Engineer: The target is the universal stress protein UspA from Methanomicrobia: MTVALTGQEGKTLGFLLRGRLTEADYTEVLLPALDAAIDQHEEIRVLLQVKDFEGWTVGGAWEDLTNWPKWRQIERMAVVTDESWDTVMTWMMKVFAGLTDMDLQFFREERLAEAWDWLHRPEA

The starting minibinder is: MIHLLLEMLSRLKDAKNEEEMEEALEEADKEMMESIRERGGEEQVRILERFFDVSFETLEELFSQ

The two are predicted to dock like this:
Amino acid sequence: MTVALTGQEGKTLGFLLRGRLTEADYTEVLLPALDAAIDQHEEIRVLLQVKDFEGWTVGGAWEDLTNWPKWRQIERMAVVTDESWDTVMTWMMKVFAGLTDMDLQFFREERLAEAWDWLHRPEA
Amino acid sequence: MIHLLLEMLSRLKDAKNEEEMEEALEEADKEMMESIRERGGEEQVRILERFFDVSFETLEELFSQ
């Protein structure tokens, strides 16, 4: 299994993503957890801890696009990774801000606690 | 969007400049659009087209000036 729900507190969910993300990971782990949280709350917050990410399968992209309206209910997303790509991360934050209302932030792996703290902060 | 975010991160992580980022985006655009068109969802194609439009515009803006 390359995806695991690592925790949930209120409207905030955490996931660990490792290796290759498959269609089954999307349909059996990610979507059920996200759907349940969205059913309980109007908007949610997500932490993605990414380790050794190796890409995707075609089915995962399809599921992502099929569920696009659902992603608009994510108000904050923290991505925690063991690498730093300042320009790529800046580009990505701008792209997703242009496509959605989501606030996307990147954190180094050693700052995992800061990512959780940021996700739990009240709306400023 | 989770899959798109992670896919772009994976494809762009080694890019060192605008040219390399643009080349990676062009390859991703071609490969992903071909794959999604084969599955035949008009809305999925439209969303992905918008994603890449914004992606290239943002890249050009980021490296402008």

Analyst: Every structure and binding outcome we discuss is a computational prediction, not a measurement.

Engineer: Binder Leu25, in helix 2, rests against target Trp91. How does the Leu25→Phe variant bind compared with its parent, the starting design?

Analyst: It is predicted to bind far more weakly. Phe25 still meets Trp91, but binder Leu59 loses its contact with that ring. The bulkier side chain may disturb the fit around the tryptophan.

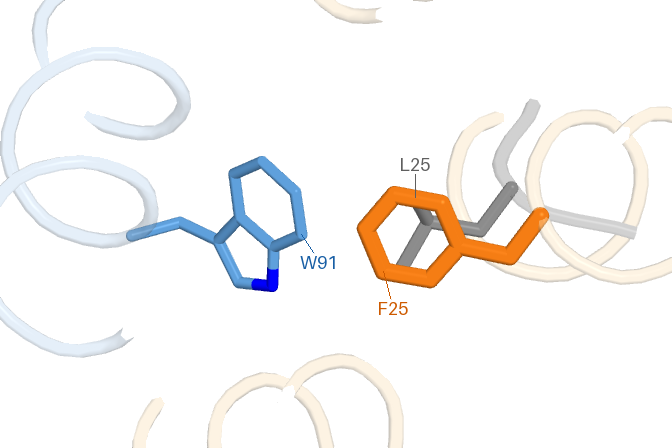
Leu25→Phe beside target Trp91, with the old side chain in gray, the new one in orange and the target in blue. Only one of the repeated predictions is pictured each time, with dashes for its possible hydrogen bonds; the text follows the consensus of the predictions, so the two can differ.

Engineer: Binder Leu12 in helix 1 touches target Val88 and Trp91, and binder Leu62 in helix 3 also touches Trp91. In which direction does Leu12→Met with Leu62→Phe push binding?

Analyst: Nowhere much; predicted binding stays put, and so does the parent. Met12 keeps the same partners, and Phe62 spreads over target Thr87, Thr90, Trp91 and Lys94. However, binder Met8 leaves Trp91 and binder Phe63 leaves Thr87, so gains and losses may cancel.

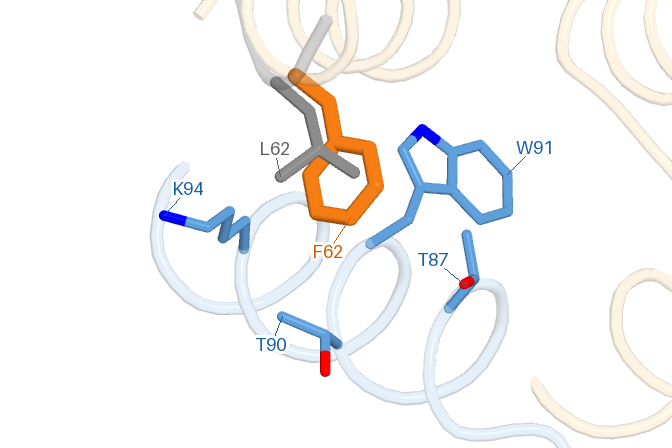
Leu62→Phe with target Thr87, Thr90, Trp91 and Lys94.

Engineer: Binder Met32, in helix 2, has no consistent contact with the target. Would Met32→Thr hurt how the binder sticks?

Analyst: No real effect is predicted in this parent, which we keep. Thr32 grazes target Ala61, and binder His3 gains a hydrogen bond to that residue's backbone, while binder Phe51 loses target Val95. That looks like an even trade.

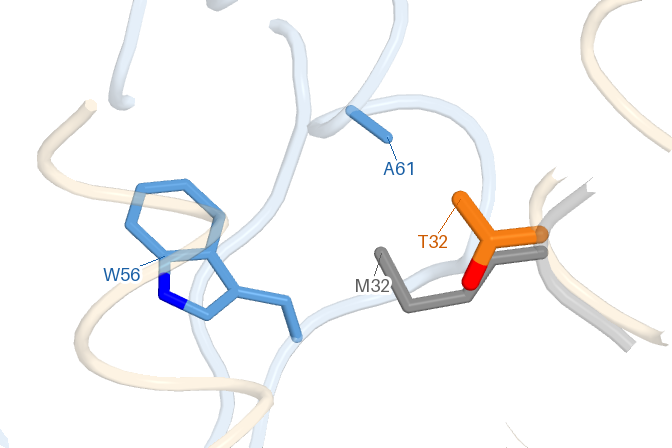
Met32→Thr near target Trp56 and Ala61.

Engineer: Binder His3 in helix 1 lies against target Tyr26, Trp56 and Asp64, and binder Arg50 in helix 3 against target Leu99. Is His3→Leu with Arg50→Val an upgrade?

Analyst: No, it's predicted to be a sideways move, and neither is kept. Leu3 holds the same neighbours, while Val50 only brushes Leu99. Leucine is close to histidine in size and may fill the space about as well.

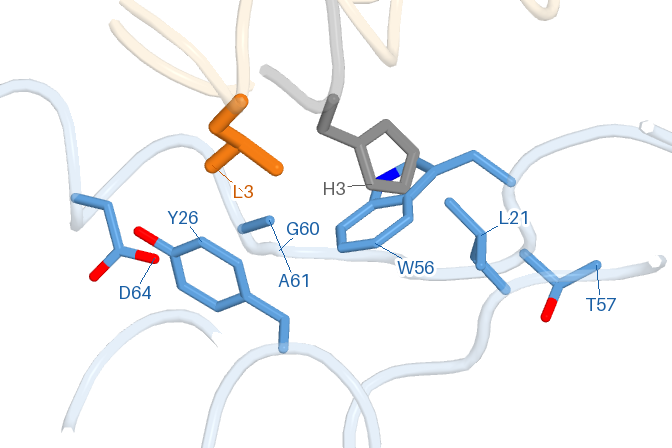
His3→Leu among target residues including Tyr26, Trp56 and Asp64.

Engineer: Binder Ile36 in helix 2 touches target Trp62, and binder Leu48 in helix 3 has no regular target partner. Pick the word for Ile36→Leu with Leu48→Ile: stronger or weaker?

Analyst: Neither; modelled binding is about equal, so the parent stands. Leu36 keeps Trp62 and Ile48 reaches target Leu65, while binder Met1 loses target Met102. Both substitutions preserve size and hydrophobicity, which probably limits their effect here.

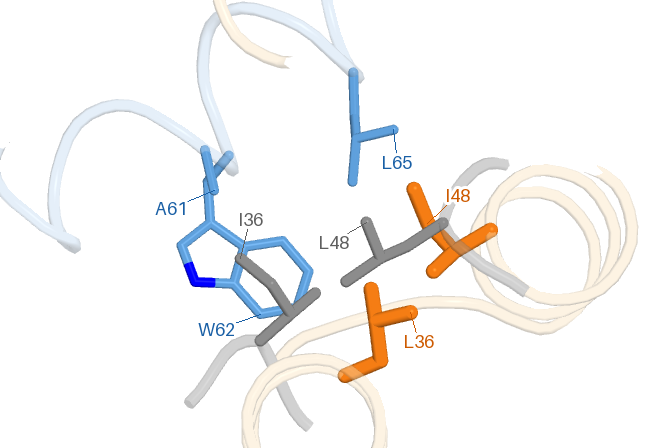
Ile36→Leu and Leu48→Ile with target Ala61, Trp62 and Leu65.

Engineer: Binder Met1, just ahead of helix 1, sits among target Trp71, Phe96, Thr100 and Met102, and binder Leu62 touches target Trp91. How does Met1→Trp with Leu62→Tyr compare with the parent?

Analyst: It is expected to bind more weakly. Trp1 keeps its neighbours except Met102, and Tyr62 trades Trp91 for target Thr87 and Thr90. Binder Ser10 picks up target Gly55. The lost hydrophobic contacts may explain the decline, but neither substitution can be singled out.

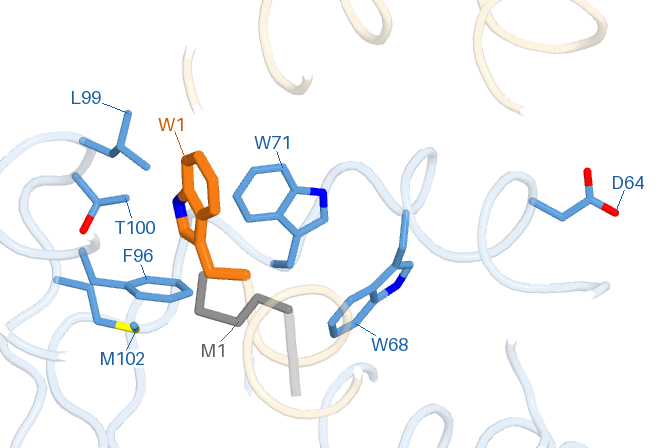
Met1→Trp among target residues including Trp71, Phe96, Thr100 and Met102.

Engineer: In binder helix 1, Glu7 skims target Trp56, and Leu12 contacts target Val88 and Trp91. Which way does Glu7→Arg with Leu12→Ala push binding?

Analyst: Sharply downward in the prediction, with no reliable bound arrangement to inspect. Methionine was tolerated at position 12 in an earlier pair, so alanine may be too short to cover that hydrophobic patch. The charge reversal at position 7 could also be responsible.

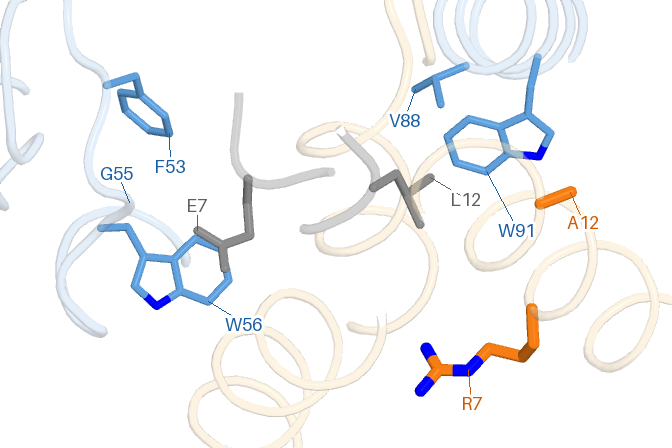
Glu7→Arg and Leu12→Ala laid onto the parent's pose, near target Trp56, Val88 and Trp91.

Engineer: Binder Met21, in helix 2, meets target Thr87, Val88 and Trp91. Would Met21→Trp hurt?

Analyst: Yes, it's predicted to hurt badly. The binder's placement becomes uncertain, so there are no contacts to explain it. A rigid indole may not fit where a flexible methionine does.

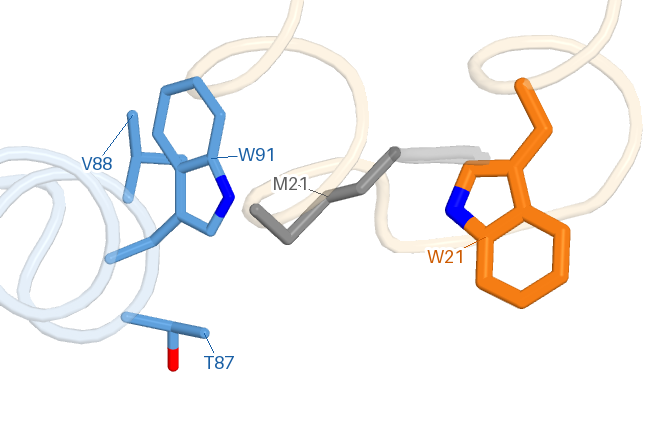
Met21→Trp overlaid on the parent's pose, with target Thr87, Val88 and Trp91.

Engineer: Binder Phe63, near the end of helix 3, touches target Thr87. Is Phe63→Leu an upgrade?

Analyst: No, computed binding is about level, and Phe63 stays. Leu63 makes no lasting target contact, while binder Leu62 gains target Lys94. The ring seems to contribute little, or its neighbour compensates.

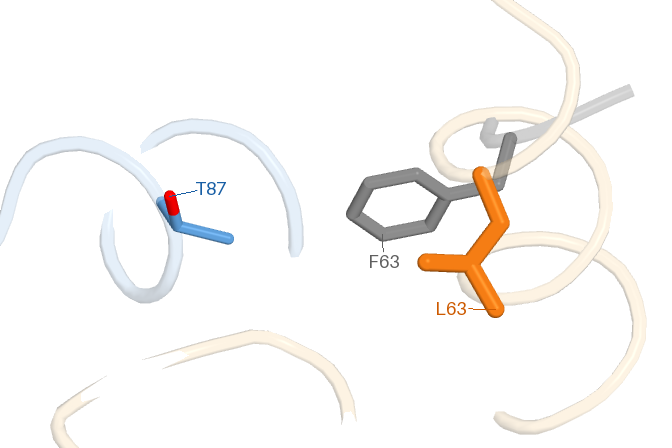
Phe63→Leu beside target Thr87.

Engineer: Binder Ser35, in helix 2, has no stable contact with the target. Is binding stronger or weaker with Ser35→Ala?

Analyst: Stronger, as predicted, and this variant becomes the parent. Ala35 settles against target Trp56. Binder His3 and Glu7 gain hydrogen bonds to the backbones of target Thr57 and Trp56, respectively. Binder Ile2 trades target Met77 for Trp71, and binder Arg50 lets go of target Leu99. Alanine favors a helix and offers the tryptophan a methyl group instead of a hydroxyl, which may help seat this target loop.

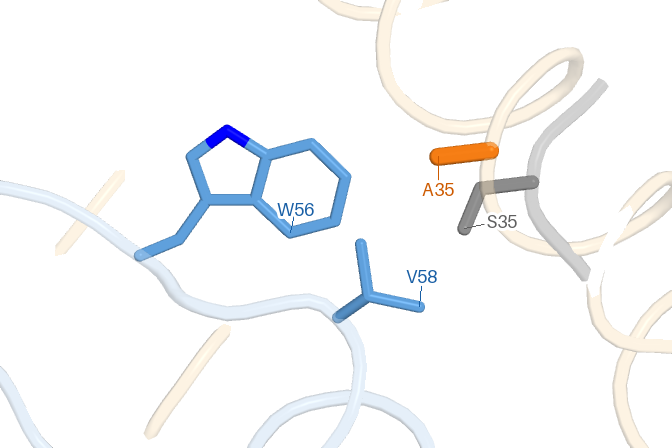
Ser35→Ala with target Trp56 and Val58.

Engineer: Binder Phe51, in helix 3, lies against target Val95, Phe96 and Leu99. How does Phe51→Asn bind compared with the new parent?

Analyst: Far more weakly, by prediction, and no dependable complex emerges. Those target residues form a nonpolar face of a helix, which a small polar amide probably covers poorly.

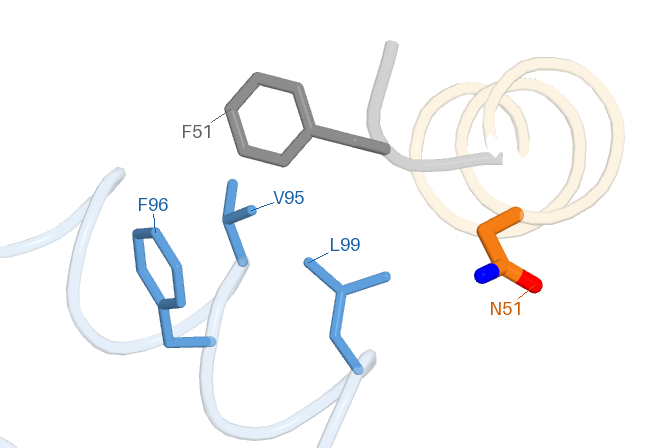
Phe51→Asn placed on the parent's pose, with target Val95, Phe96 and Leu99.

Engineer: Binder Leu9 in helix 1 contacts target Trp85, Met92 and Phe106, and binder Gly40, in a loop, just grazes target Trp62. Where does Leu9→Val with Gly40→Phe push binding?

Analyst: Steeply downward, as modelled, and the binder cannot be placed with confidence. Valine has less reach than leucine and suits helices less, while phenylalanine could strain a turn that needs glycine's flexibility. Either or both might be responsible.

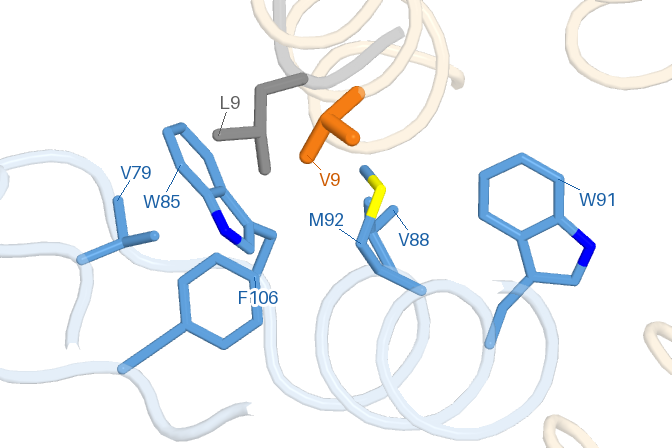
Leu9→Val laid onto the parent's pose, among target residues including Trp85, Met92 and Phe106.

Engineer: In binder helix 1, Leu5 touches target Val79, Met92, Phe96 and Leu104, and Ser10 touches target Phe53. Is Leu5→Ile with Ser10→Arg an upgrade?

Analyst: Yes, it's a predicted upgrade, and both substitutions pass into the parent. Ile5 loses Val79 but keeps the rest, while Arg10 extends along target Phe53, Glu54 and Gly55. Arginine's length may cover that loop better, and its charge may suit Glu54, although no salt bridge appears there. The two arrive together, so neither gets sole credit.

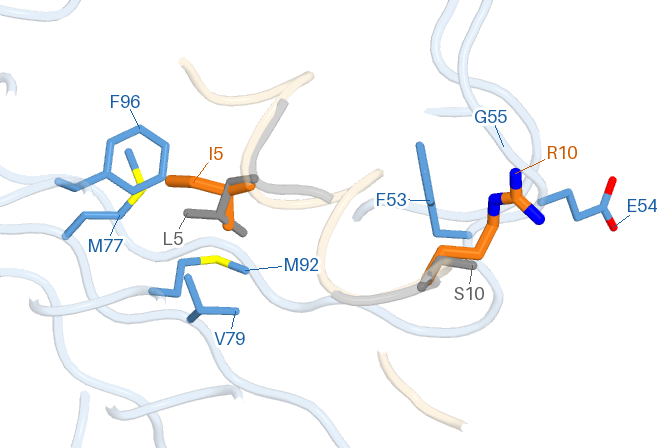
Leu5→Ile and Ser10→Arg with target residues including Phe53, Glu54, Gly55, Met92 and Phe96.

Engineer: In binder helix 2, Leu25 rests on target Trp91 and Glu31 on target Trp56. Stronger or weaker for Leu25→Ile with Glu31→Asp?

Analyst: Much weaker is the prediction, with no trustworthy pose. Isoleucine branches nearer the backbone and aspartate is shorter than glutamate, so either could fit its tryptophan less well. Leu25→Phe already suggests that position 25 is sensitive to shape, but this pair doesn't isolate it.

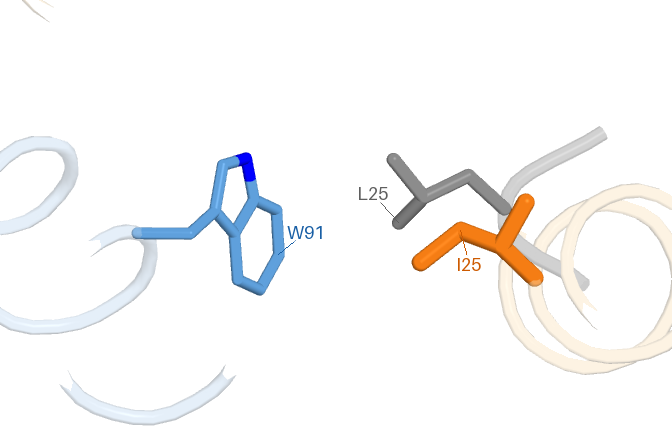
Leu25→Ile overlaid on the parent's pose, beside target Trp91.

Engineer: In the current parent, binder Met32 lies against target Trp56. Would Met32→Thr hurt here?

Analyst: Yes, it's predicted to hurt severely, leaving the bound position unresolved. The same substitution was neutral when Met32 had no consistent target partner. With Ala35, Ile5 and Arg10 in place, the interface may depend on methionine reaching Trp56, which a short, polar threonine would struggle to do. Tolerance in one parent need not carry over to another.

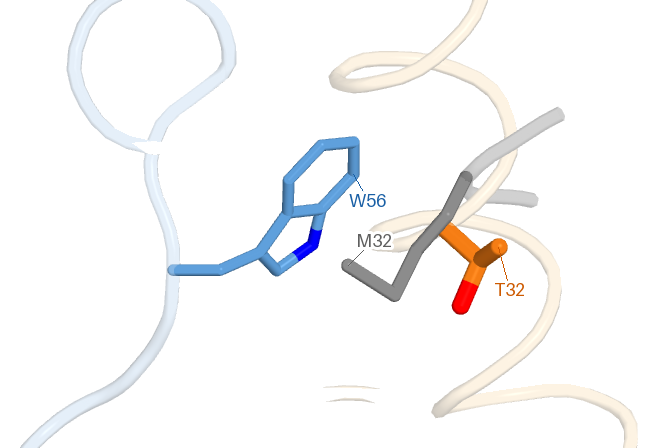
Met32→Thr placed on the parent's pose, beside target Trp56.

Engineer: Binder Phe51 still contacts target Val95, Phe96 and Leu99. How does Phe51→Ala compare with the parent?

Analyst: It is expected to bind far more weakly, and no clear binding mode emerges. Alanine is nonpolar and comfortable in a helix, yet it fares badly, as asparagine does. That suggests this patch needs the bulk of the ring.

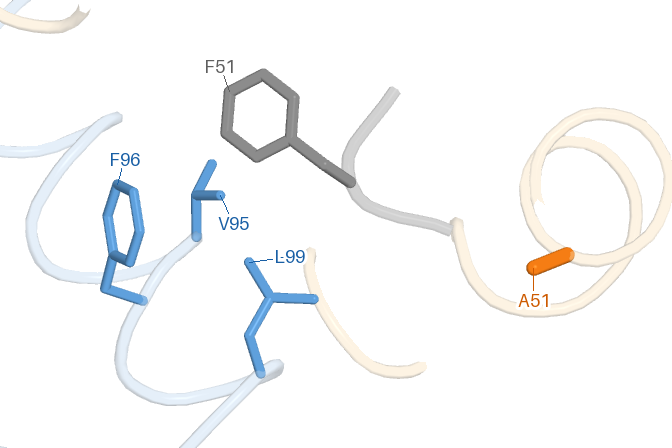
Phe51→Ala laid onto the parent's pose, with target Val95, Phe96 and Leu99.

Engineer: Which design comes out best overall?

Analyst: The one carrying Leu5→Ile, Ser10→Arg and Ser35→Ala. It is predicted to bind better than the start, with a confidently modelled interface. Its sequence is: MIHLILEMLRRLKDAKNEEEMEEALEEADKEMMEAIRERGGEEQVRILERFFDVSFETLEELFSQ

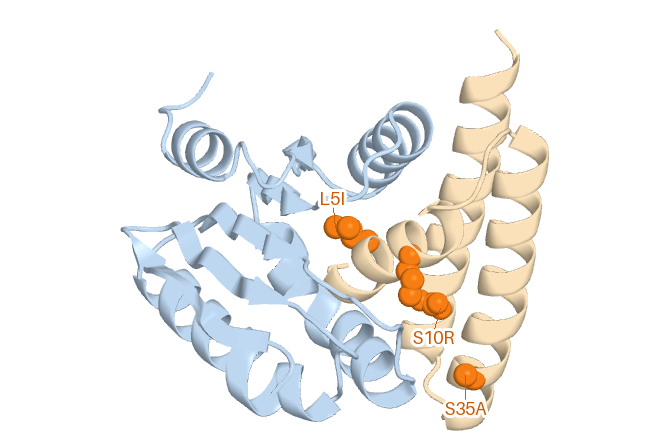
The whole final complex, with the target in pale blue, the binder in pale orange and the side chains that differ from the start as orange spheres.

Engineer: What does this target want from a binder?

Analyst: The predictions favor closely fitted hydrophobic side chains along the target helix that bears Trp91. Binder Leu12, Met21 and Leu25 gather at that tryptophan, where medium-sized aliphatic residues seem to suit. Position 51 appears to need a large nonpolar group such as phenylalanine against target Val95, Phe96 and Leu99. Binder Met1 and Ile5 also meet target Phe96, and binder Ile5 and Leu9 cover target Met92.

They also favor close coverage of the target loop from Phe53 to Thr57. A small alanine at binder position 35 and a long methionine at 32 join binder Glu31 against target Trp56. Binder His3 and Glu7 hydrogen-bond to the loop's backbone, and binder Arg10, favored together with Ile5, lies along it.

The predictions argue against aromatic bulk at binder positions 21 and 25, small residues at 51, and threonine at 32 once that position engages Trp56. Shortening Leu9, Leu12 or Glu31, or enlarging Met1, is also suspect, though each is seen only in a pair. Binder positions 36, 48 and 63 look more forgiving of hydrophobic swaps, but any such tolerance needs rechecking when the parent changes.